Side-chain edits in a nanobody modelled against a bacterial antioxidant-domain protein

The starting design is a 124-residue nanobody (VHH) that sits across strands and neighbouring helices of its target, a bacterial alkyl hydroperoxide reductase subunit C/thiol specific antioxidant domain-containing protein. All structures and binding effects described here are computed rather than measured, and could be mistaken.

Target sequence: MIGRQRRAGPIGSTATLVASLFVMAGTWGCAHAQQGGQPGVQEDQSLPPAGYGTLRQEDVSLQLRAPSVQIQIVPLHEGVIRLLATDTYTSLHRLVESRRSEIDDAASRWGTREPRVFMVTFFGLEPEARFTPDELVIASQSRLFRPLAIIPLSPLWNNQQLNQRETARALYVFDDGIRLLDPFTVEYVTVRTTAWEQILRVLERERTSVLARASAERNP

Starting binder sequence: DVQLVESGGGLVQPGGSLRLSCAYSGSIYRINAMDWYRQAPGKERELVAGIFGGTRGYADSTNYADSVKGRFTISRDSAKNTVYLQMNSLKPEDTAVYYCNAIYWFGVGDYNYWGQGTQVTVSS

Modelled complex:
Amino acid sequence: MIGRQRRAGPIGSTATLVASLFVMAGTWGCAHAQQGGQPGVQEDQSLPPAGYGTLRQEDVSLQLRAPSVQIQIVPLHEGVIRLLATDTYTSLHRLVESRRSEIDDAASRWGTREPRVFMVTFFGLEPEARFTPDELVIASQSRLFRPLAIIPLSPLWNNQQLNQRETARALYVFDDGIRLLDPFTVEYVTVRTTAWEQILRVLERERTSVLARASAERNP
Amino acid sequence: DVQLVESGGGLVQPGGSLRLSCAYSGSIYRINAMDWYRQAPGKERELVAGIFGGTRGYADSTNYADSVKGRFTISRDSAKNTVYLQMNSLKPEDTAVYYCNAIYWFGVGDYNYWGQGTQVTVSS
């Protein structure tokens, strides 16, 4: 299935044929990556402490409305989800960890050190609504990113069809070139959203509040 | 967790109006859809009106059963945690128990809650 989704991008087999990567795949990347230098992707700040967030999942979500489906896209990076209320954070954190091996495998195949993971939910707006998983892409820093892997979470995912009010959900794994601290665009077929720019302001305000709450708890 | 309470039902003459309310309580999560269903005696429960998809920067979308389109209006007041169904030009065929339904996503889960129902009777 994943191979079927990859018709674009690099000469596919060559990256994996860097079977030289047998060495790197079998190597414990953490040790060899440190020998090879630091990752090129820099989150410019430490992660906020977990347990102090108050945002709802919708506050950090992107929405796209296509004719037959609505799509929710939630970035699952710790710098984002730690700003959510604790029960929501715990649920999403556990989801990522439960699929860590699949995420890491996809990242290793494509040479990505800190993949950007998104939870994508399709919601049926009409009977027999069709959706096309591969058409969800991200534009960041003047580059277009296609998913490196799509990890289904719902039984209905492979049908690519929903009845009204049904959902299908998957994890989308992207390259670490997507900069979450900058605006980016999510595109699906002919619809797109740039709402991340406004969400960034919400995240920055909440991050400040989280740091203050954590400090107040330490220094009552 | 989430509780839904319908109100506003009653007896009304044909051509009259009623406004149903569905108030919810509990932890406030994003509600992905709030729907009104109805069930007449001896019939299957049917969707009457739904409100969904609203979020920051996007207005709610609504949909209606053909039999009520143009007569019923669904709306949401987020400050009051309430969804309304304004029912105008009521007909005897609108007689039913009306149920509120909420669908939301929390983490990885889909959750579906139903209210207890409120009776609407349209009769001379």
């Amino acid at each position: 299935m994943i191979g079927r989704q990859r018709r674009a991008g690099p000469i596919g087999s060559t990256a994996t044929l860097v079977a030289s990567l047998f060495v790197m795949a079998g190597t414990w990347g953490c040790a060899h990556a440190q020998q090879g230098g630091q990752p090129g992707v820099q989150e410019d700040q430490s992660l906020p402490p977990a347990g102090y967030g108050t945002l709802r999942q919708e506050d950090v979500s992107l929405q796209l409305r296509a004719p037959s489906v609505q799509i929710q896209i939630v970035p699952l990076h710790e710098g984002v989800i730690r700003l959510l209320a604790t029960d929501t954070y715990t649920s999403l954190h556990r989801l990522v960890e439960s699929r860590r091996s699949e995420i890491d495998d996809a990242a290793s195949r494509w040479g990505t050190r800190e993949p950007r993971v998104f939870m994508v939910t399709f919601f049926g707006l009409e009977p027999e609504a069709r959706f096309t998983p591969d058409e969800l892409v991200i534009a960041s820093q003047s580059r277009l990113f296609r998913p490196l892997a799509i990890i289904p979470l719902s039984p209905l995912w492979n049908n690519q069809q929903l009845n009204q009010r049904e959902t299908a959900r998957a994890l989308y794994v992207f390259d670490d070139g997507i900069r979450l601290l900058d605006p980016f665009t999510v595109e699906y077929v002919t619809v797109r959203t740039t709402a991340w720019e406004q969400i960034l302001r919400v995240l920055e305000r909440e991050r400040t509040s989280v740091l203050a709450r954590a400090s107040a708890e330490r220094n009552p | 967790d989430v509780q839904l309470v319908e109100s506003g039902g009653g007896l009304v003459q044909p051509g009259g109006s009623l406004r149903l309310s569905c108030a919810y309580s509990g932890s406030i999560y994003r509600i992905n859809a709030m729907d009104w269903y109805r069930q007449a005696p001896g019939k299957e429960r049917e969707l009457v009106a739904g409100i969904f998809g609203g979020t920051r920067g996007y207005a709610d979308s609504t949909n209606y059963a053909d039999s009520v389109k143009g007569r019923f209006t669904i709306s949401r007041d987020s400050a009051k945690n309430t969804v309304y169904l304004q029912m105008n030009s009521l007909k005897p065929e609108d007689t039913a128990v009306y149920y509120c339904n909420a669908i939301y996503w929390f983490g990885v889960g889909d959750y579906n809650y139903w209210g207890q129902g409120t009776q609407v009777t349209v009769s001379s």

Numbering is sequential along each chain, not by an antibody scheme. In CDR3, binder Trp105 lies on target Gln72, Thr121, Phe123 and Thr167, Phe106 rests against target Asp87 and Thr88, and Asp110 pairs with target Arg169. Binder Asp35, Phe52, Asn63 and Ile103 gather around target Arg165, while Thr55 and Tyr58 in CDR2 meet target Gln63. Each candidate is made from, and compared with, the current lead, which is initially this design.

1. The binder bearing A33V is predicted to engage the target more tightly than the starting design does. Ala33 in CDR1 only grazes target Phe123, whereas valine packs against both Phe123 and Arg165, and the backbone of binder Arg30 gains a hydrogen bond to target Glu58. The branched side chain probably fills spare room over the target's strands. A33V is carried forward.

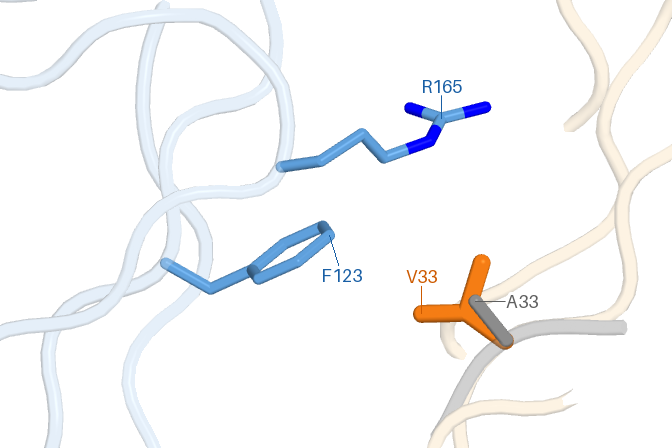
The A33V site beside target Phe123 and Arg165, with the old side chain gray, the new one orange and target residues blue. Throughout, dashed lines are the polar contacts of just the one model drawn; only those that persist from model to model count as bonds in the text.

2. Variant G107Y behaves in the model as a severely compromised binder. Gly107 in CDR3 hydrogen-bonds through its backbone to target Gln57; with tyrosine, no reliable binding arrangement emerges. A backbone this close to the target may leave no space for a ring, or the loop may need the flexibility of glycine. Gly107 stays.

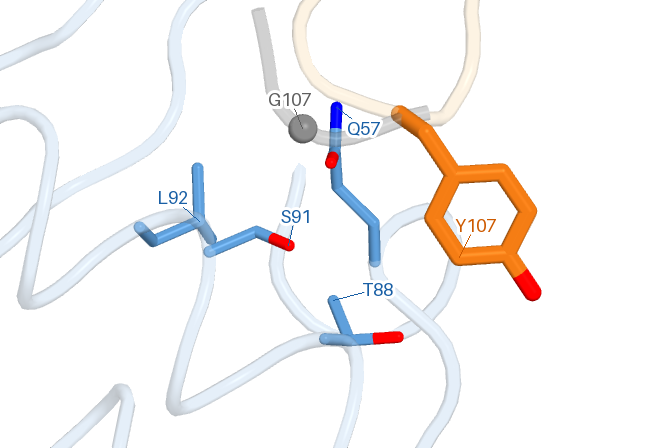
G107Y with target Gln57, Thr88, Ser91 and Leu92.

3. What G50T+F106L produces is much weaker predicted binding. In the current lead, Gly50 in CDR2 just brushes target Arg165, and Phe106 in CDR3 covers target Asp87 and Thr88. The candidate cannot be placed with confidence. Threonine might crowd Arg165, or leucine might be a poor substitute for a flat ring, but their effects cannot be separated. Neither edit is kept.

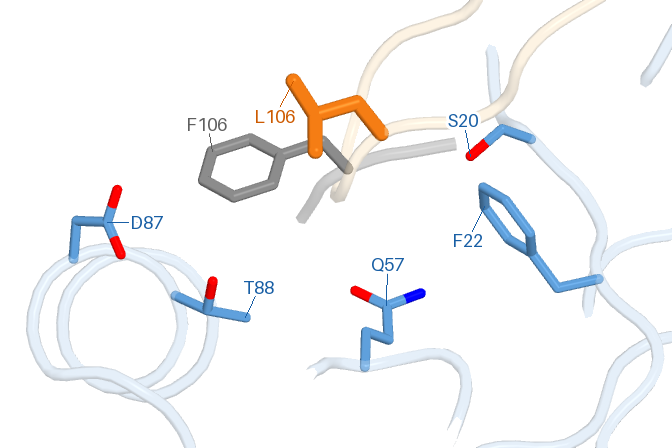
F106L with nearby target residues, including Gln57, Asp87 and Thr88.

4. F52E, within CDR2, disfavors binding in the prediction. Phe52 packs on target Leu125 and Arg165, and the glutamate variant has no dependable docked position. An acid might seem a natural partner for arginine, but binder Asp35 already pairs with Arg165. This site more likely needs a nonpolar surface against the leucine and the arginine's hydrocarbon stem. Phe52 is retained.

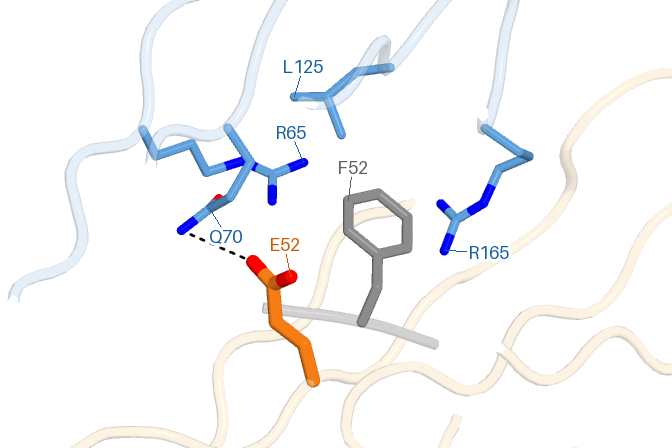
F52E with target Arg65, Gln70, Leu125 and Arg165.

5. There is reason to expect that A59G leaves binding about as strong as before. Ala59 in CDR2 makes only glancing contact with target Arg65, and glycine makes no lasting contact. Binder Tyr58 picks up a hydrogen bond to the backbone of target Arg192, without evident net benefit. The methyl group appears to matter little, and the current lead stands.

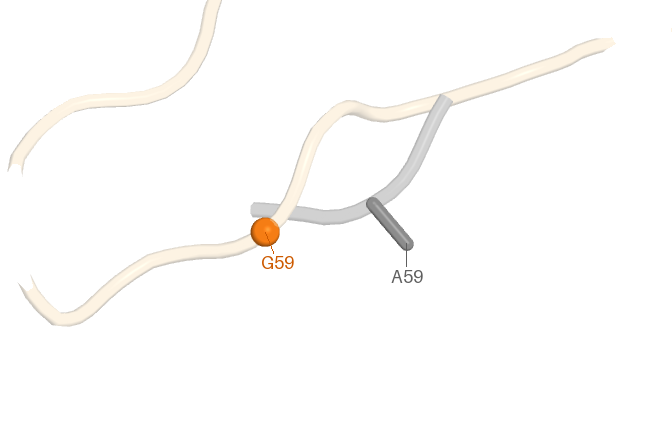
The A59G site, with no target residue near enough to be drawn.

6. With F52S+Y58W, the binder is predicted to bind the target far less readily. Both edits lie in CDR2, where Phe52 rests on target Leu125 and Arg165 and Tyr58 on target Gln63; afterwards the placement is uncertain. Losing the ring at 52 would fit the result of F52E, but the bulkier tryptophan may also contribute. Both edits are dropped.

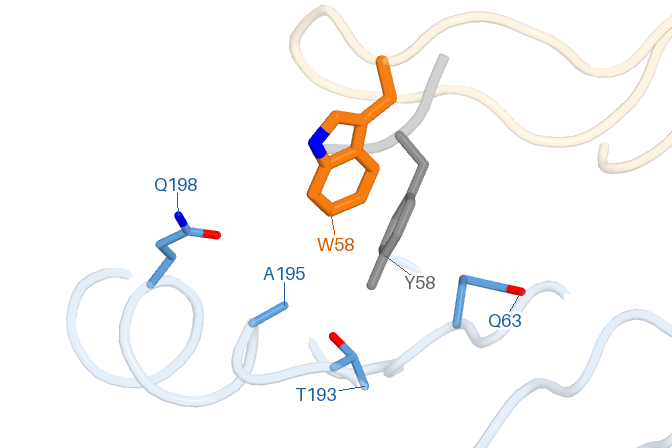
Y58W, laid onto the earlier design's pose, with target Gln63, Thr193, Ala195 and Gln198.

7. The binder bearing F106H is expected to engage the target more tightly than the current lead does. Phenylalanine merely packs on target Asp87 and Thr88. Histidine preserves that packing and also hydrogen-bonds to both residues. A flat ring carrying nitrogen atoms plausibly suits this polar helical patch better than a hydrocarbon ring does. F106H joins A33V in the current lead.

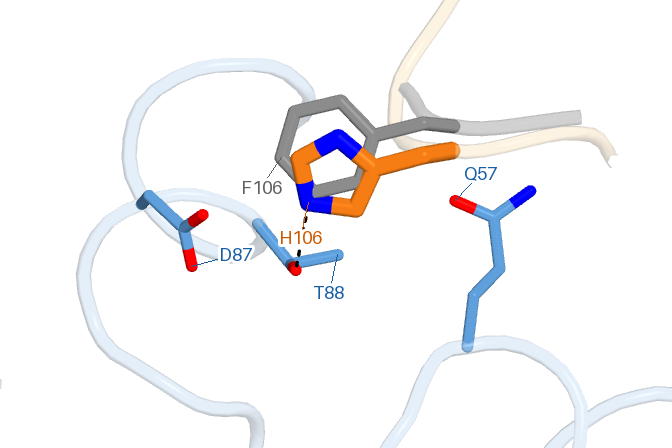
F106H with target Gln57, Asp87 and Thr88.

8. Variant D35E is modelled as a greatly impaired binder. Asp35 in CDR1 packs against target Arg165 and forms a salt bridge with it, but glutamate yields no trustworthy complex. Because the charge is unchanged, geometry is the likely cause: an extra methylene may push the carboxylate too far into an already crowded site. Asp35 stays.

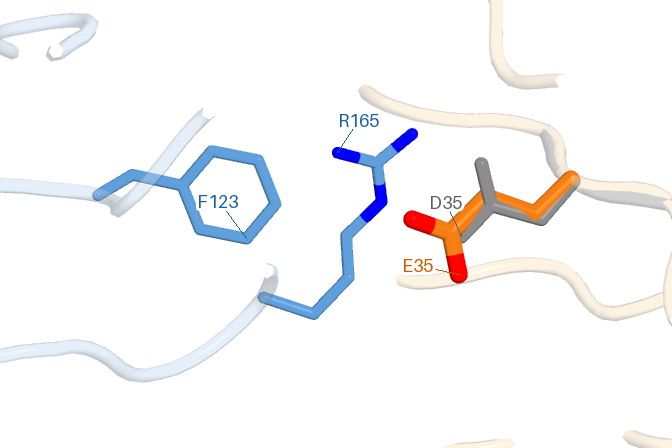
D35E, laid onto the earlier design's pose, with target Phe123 and Arg165.

9. What W105G produces is weaker computed binding. Trp105 in CDR3 spreads over target Gln72, Phe123 and Thr167. Without it the binder docks differently, and Gly105 only skims target Glu135. The broad indole ring therefore seems to help fix the binder's position on the strands. The edit is discarded.

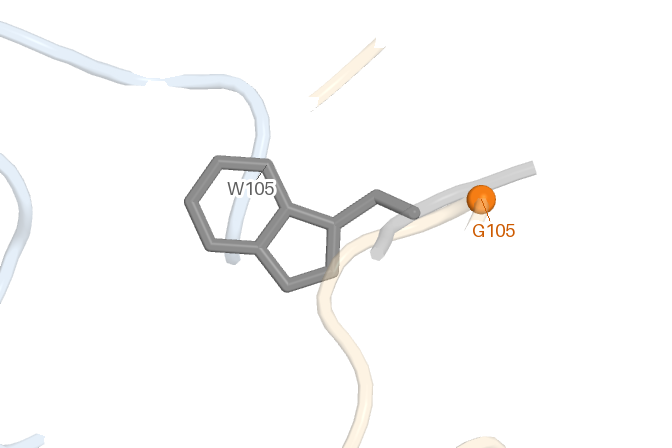
The W105G site, with the earlier binder laid onto this candidate's pose and no target residue near enough to be drawn.

10. R30S, within CDR1, favors binding in the model. Arg30 packs on target Glu58 and hydrogen-bonds to it through the backbone, but forms no salt bridge. Serine sits against both Glu58 and target Arg56. A small neutral residue may fit here because it avoids bringing a long, positive side chain near that target arginine. R30S is carried forward.

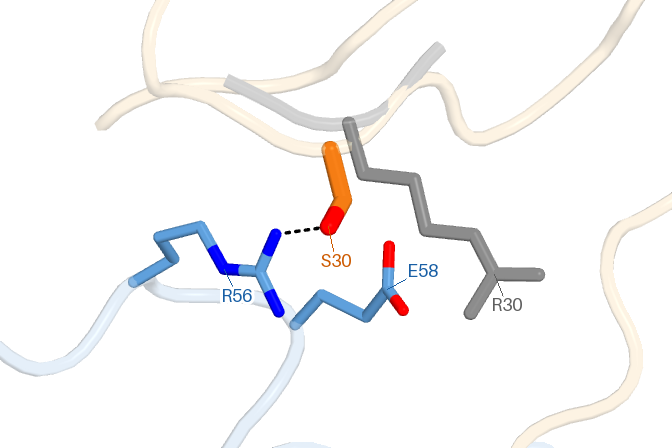
R30S with target Arg56 and Glu58.

11. Y111H+Y113L is expected to make binding weaker. Neither CDR3 position holds a persistent contact with the target before or after the edits, although binder Tyr58 loses its packing on target Ala195. Direct contacts do not explain the result. One or both tyrosines may support the shape of the loop, and both are retained.

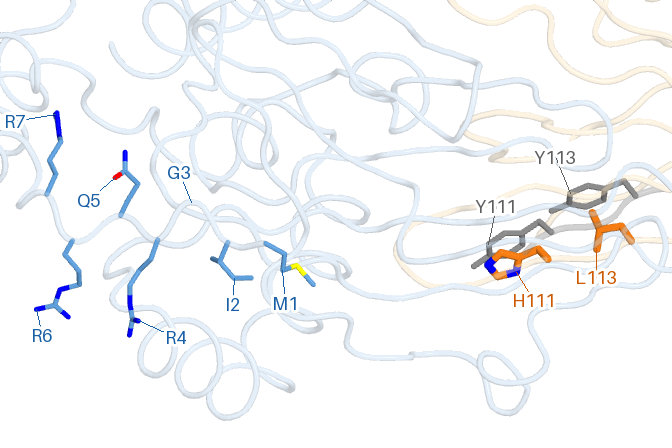
Y111H+Y113L with target residues Met1 through Arg7.

12. With R56N, the binder is predicted to bind about as before. Binder Arg56 in CDR2 packs on target Val202, whereas asparagine hydrogen-bonds to the backbone of target Asp59. Trading a packing contact for a polar one appears to be roughly even, and the current lead is unchanged.

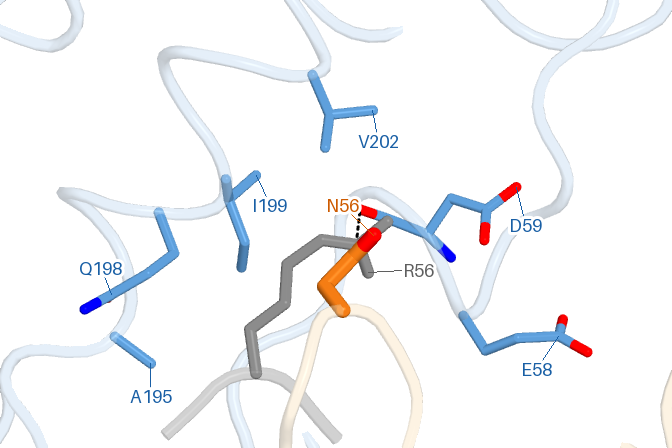
R56N with nearby target residues, including Asp59, Ile199 and Val202.

13. The binder bearing T55R is computed to engage the target about as tightly as the current lead does. Thr55 in CDR2 rests on target Glu58. Arginine reaches further, hydrogen-bonding to the backbones of target Glu58 and Ser61 and packing on target Ile199. It forms no salt bridge, and the new contacts may only offset the cost of ordering a flexible side chain. The edit is not adopted here.

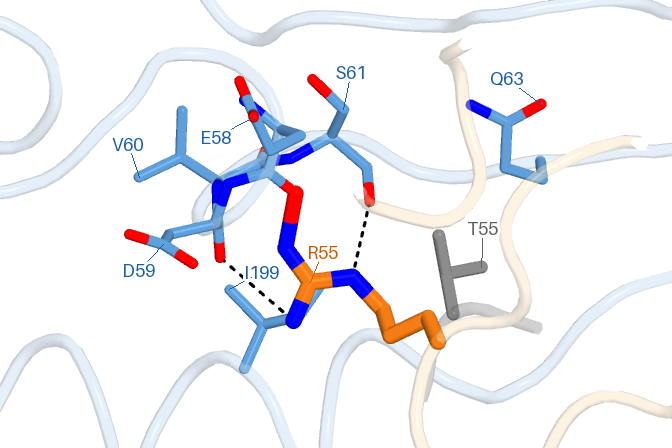
T55R with nearby target residues, including Glu58, Asp59, Ser61 and Ile199.

14. Variant Y58N behaves in the prediction as an improved binder. Tyr58 hydrogen-bonds to the backbone of target Gln63 and packs on Gln63 and Ala195. Asparagine keeps the Gln63 contacts, adds a hydrogen bond to the backbone of target Ser61, and packs on target Leu62 instead of Ala195. A compact amide seems well matched to the exposed backbone at the start of this strand. Binder Arg56 now lies near target Arg205, a potentially repulsive pairing, but Y58N is carried forward.

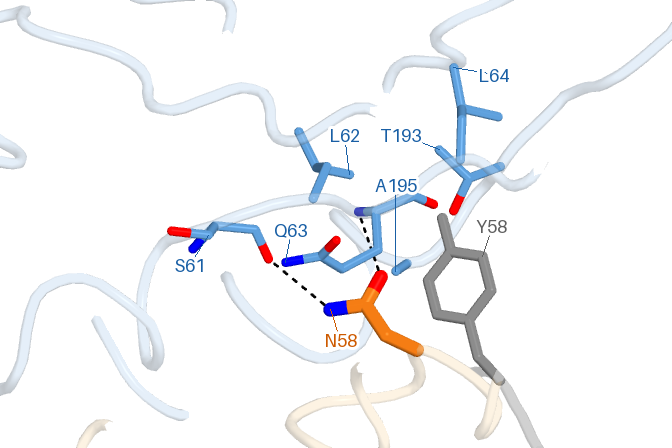
Y58N with nearby target residues, including Ser61, Leu62, Gln63 and Ala195.

15. What T55R+R56N produces is tighter predicted binding. In the current lead, Thr55 rests on target Glu58, while binder Arg56 forms a salt bridge with target Asp59 and packs on Ile199 and Val202, close to the like charge of Arg205. After the edits, Arg55 forms salt bridges with both Glu58 and Asp59, despite lying near target Arg56. Asn56 hydrogen-bonds to the Asp59 backbone and still touches Val202. Shifting the positive charge by one position probably serves the acidic pair better and relieves repulsion from Arg205. Each edit alone was about neutral before Y58N, so the gain may depend on their pairing, on Asn58, or on both. Both are kept.

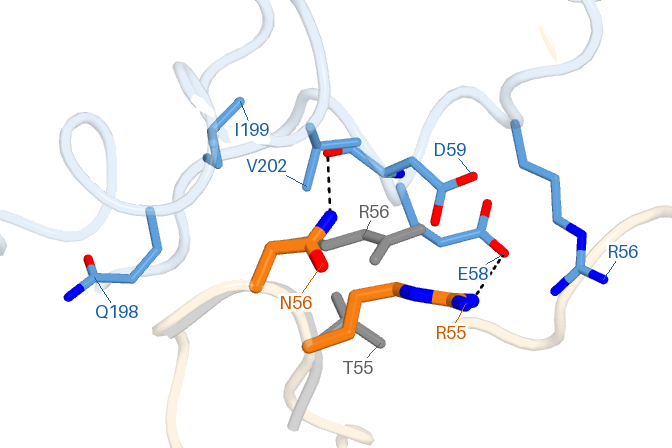
T55R+R56N with nearby target residues, including Arg56, Glu58, Asp59 and Val202.

The best design overall is candidate 15, which carries R30S+A33V+T55R+R56N+Y58N+F106H. It is predicted to bind far better than the starting design, and its interface is modelled with confidence.

Final binder sequence: DVQLVESGGGLVQPGGSLRLSCAYSGSIYSINVMDWYRQAPGKERELVAGIFGGRNGNADSTNYADSVKGRFTISRDSAKNTVYLQMNSLKPEDTAVYYCNAIYWHGVGDYNYWGQGTQVTVSS

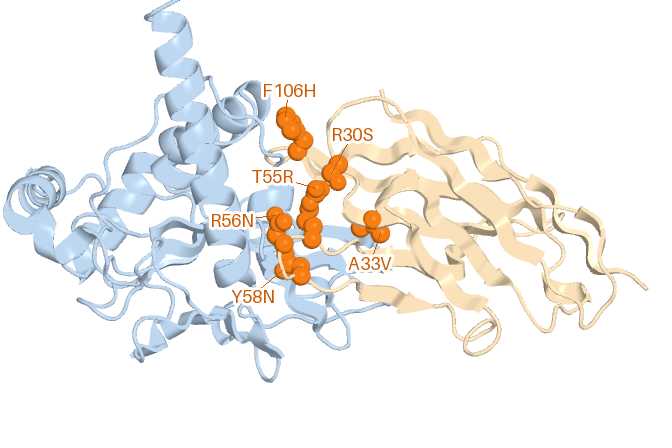
The whole final complex, with the target pale blue, the binder pale orange and side chains that differ from the start shown as orange spheres.

On the target's strands, the predictions favor large aromatic side chains: binder Trp105 over target Gln72, Thr121, Phe123 and Thr167, and binder Phe52 against target Phe123 and Leu125. Valine is preferred to alanine at binder position 33, although its contacts are not evident in the final complex. Target Arg165 is best met by the short acid Asp35, and binder Asp110, which was never varied, pairs with target Arg169.

Around this core, the predictions favor polar groups matched to their neighbours. Binder position 106 suits a hydrogen-bonding ring beside target Asp87 and Thr88, position 58 a small amide against the backbone of target Ser61 and Gln63, and position 30 a small neutral residue beside target Arg56. With Asn58 present, arginine at 55 and asparagine at 56 together suit target Glu58 and Asp59. The predictions argue against a bulky residue in place of binder Gly107, a longer acid at 35, loss of the rings at 52 or 105, and replacing Tyr111 and Tyr113 together, even though those tyrosines make no steady contact with the target.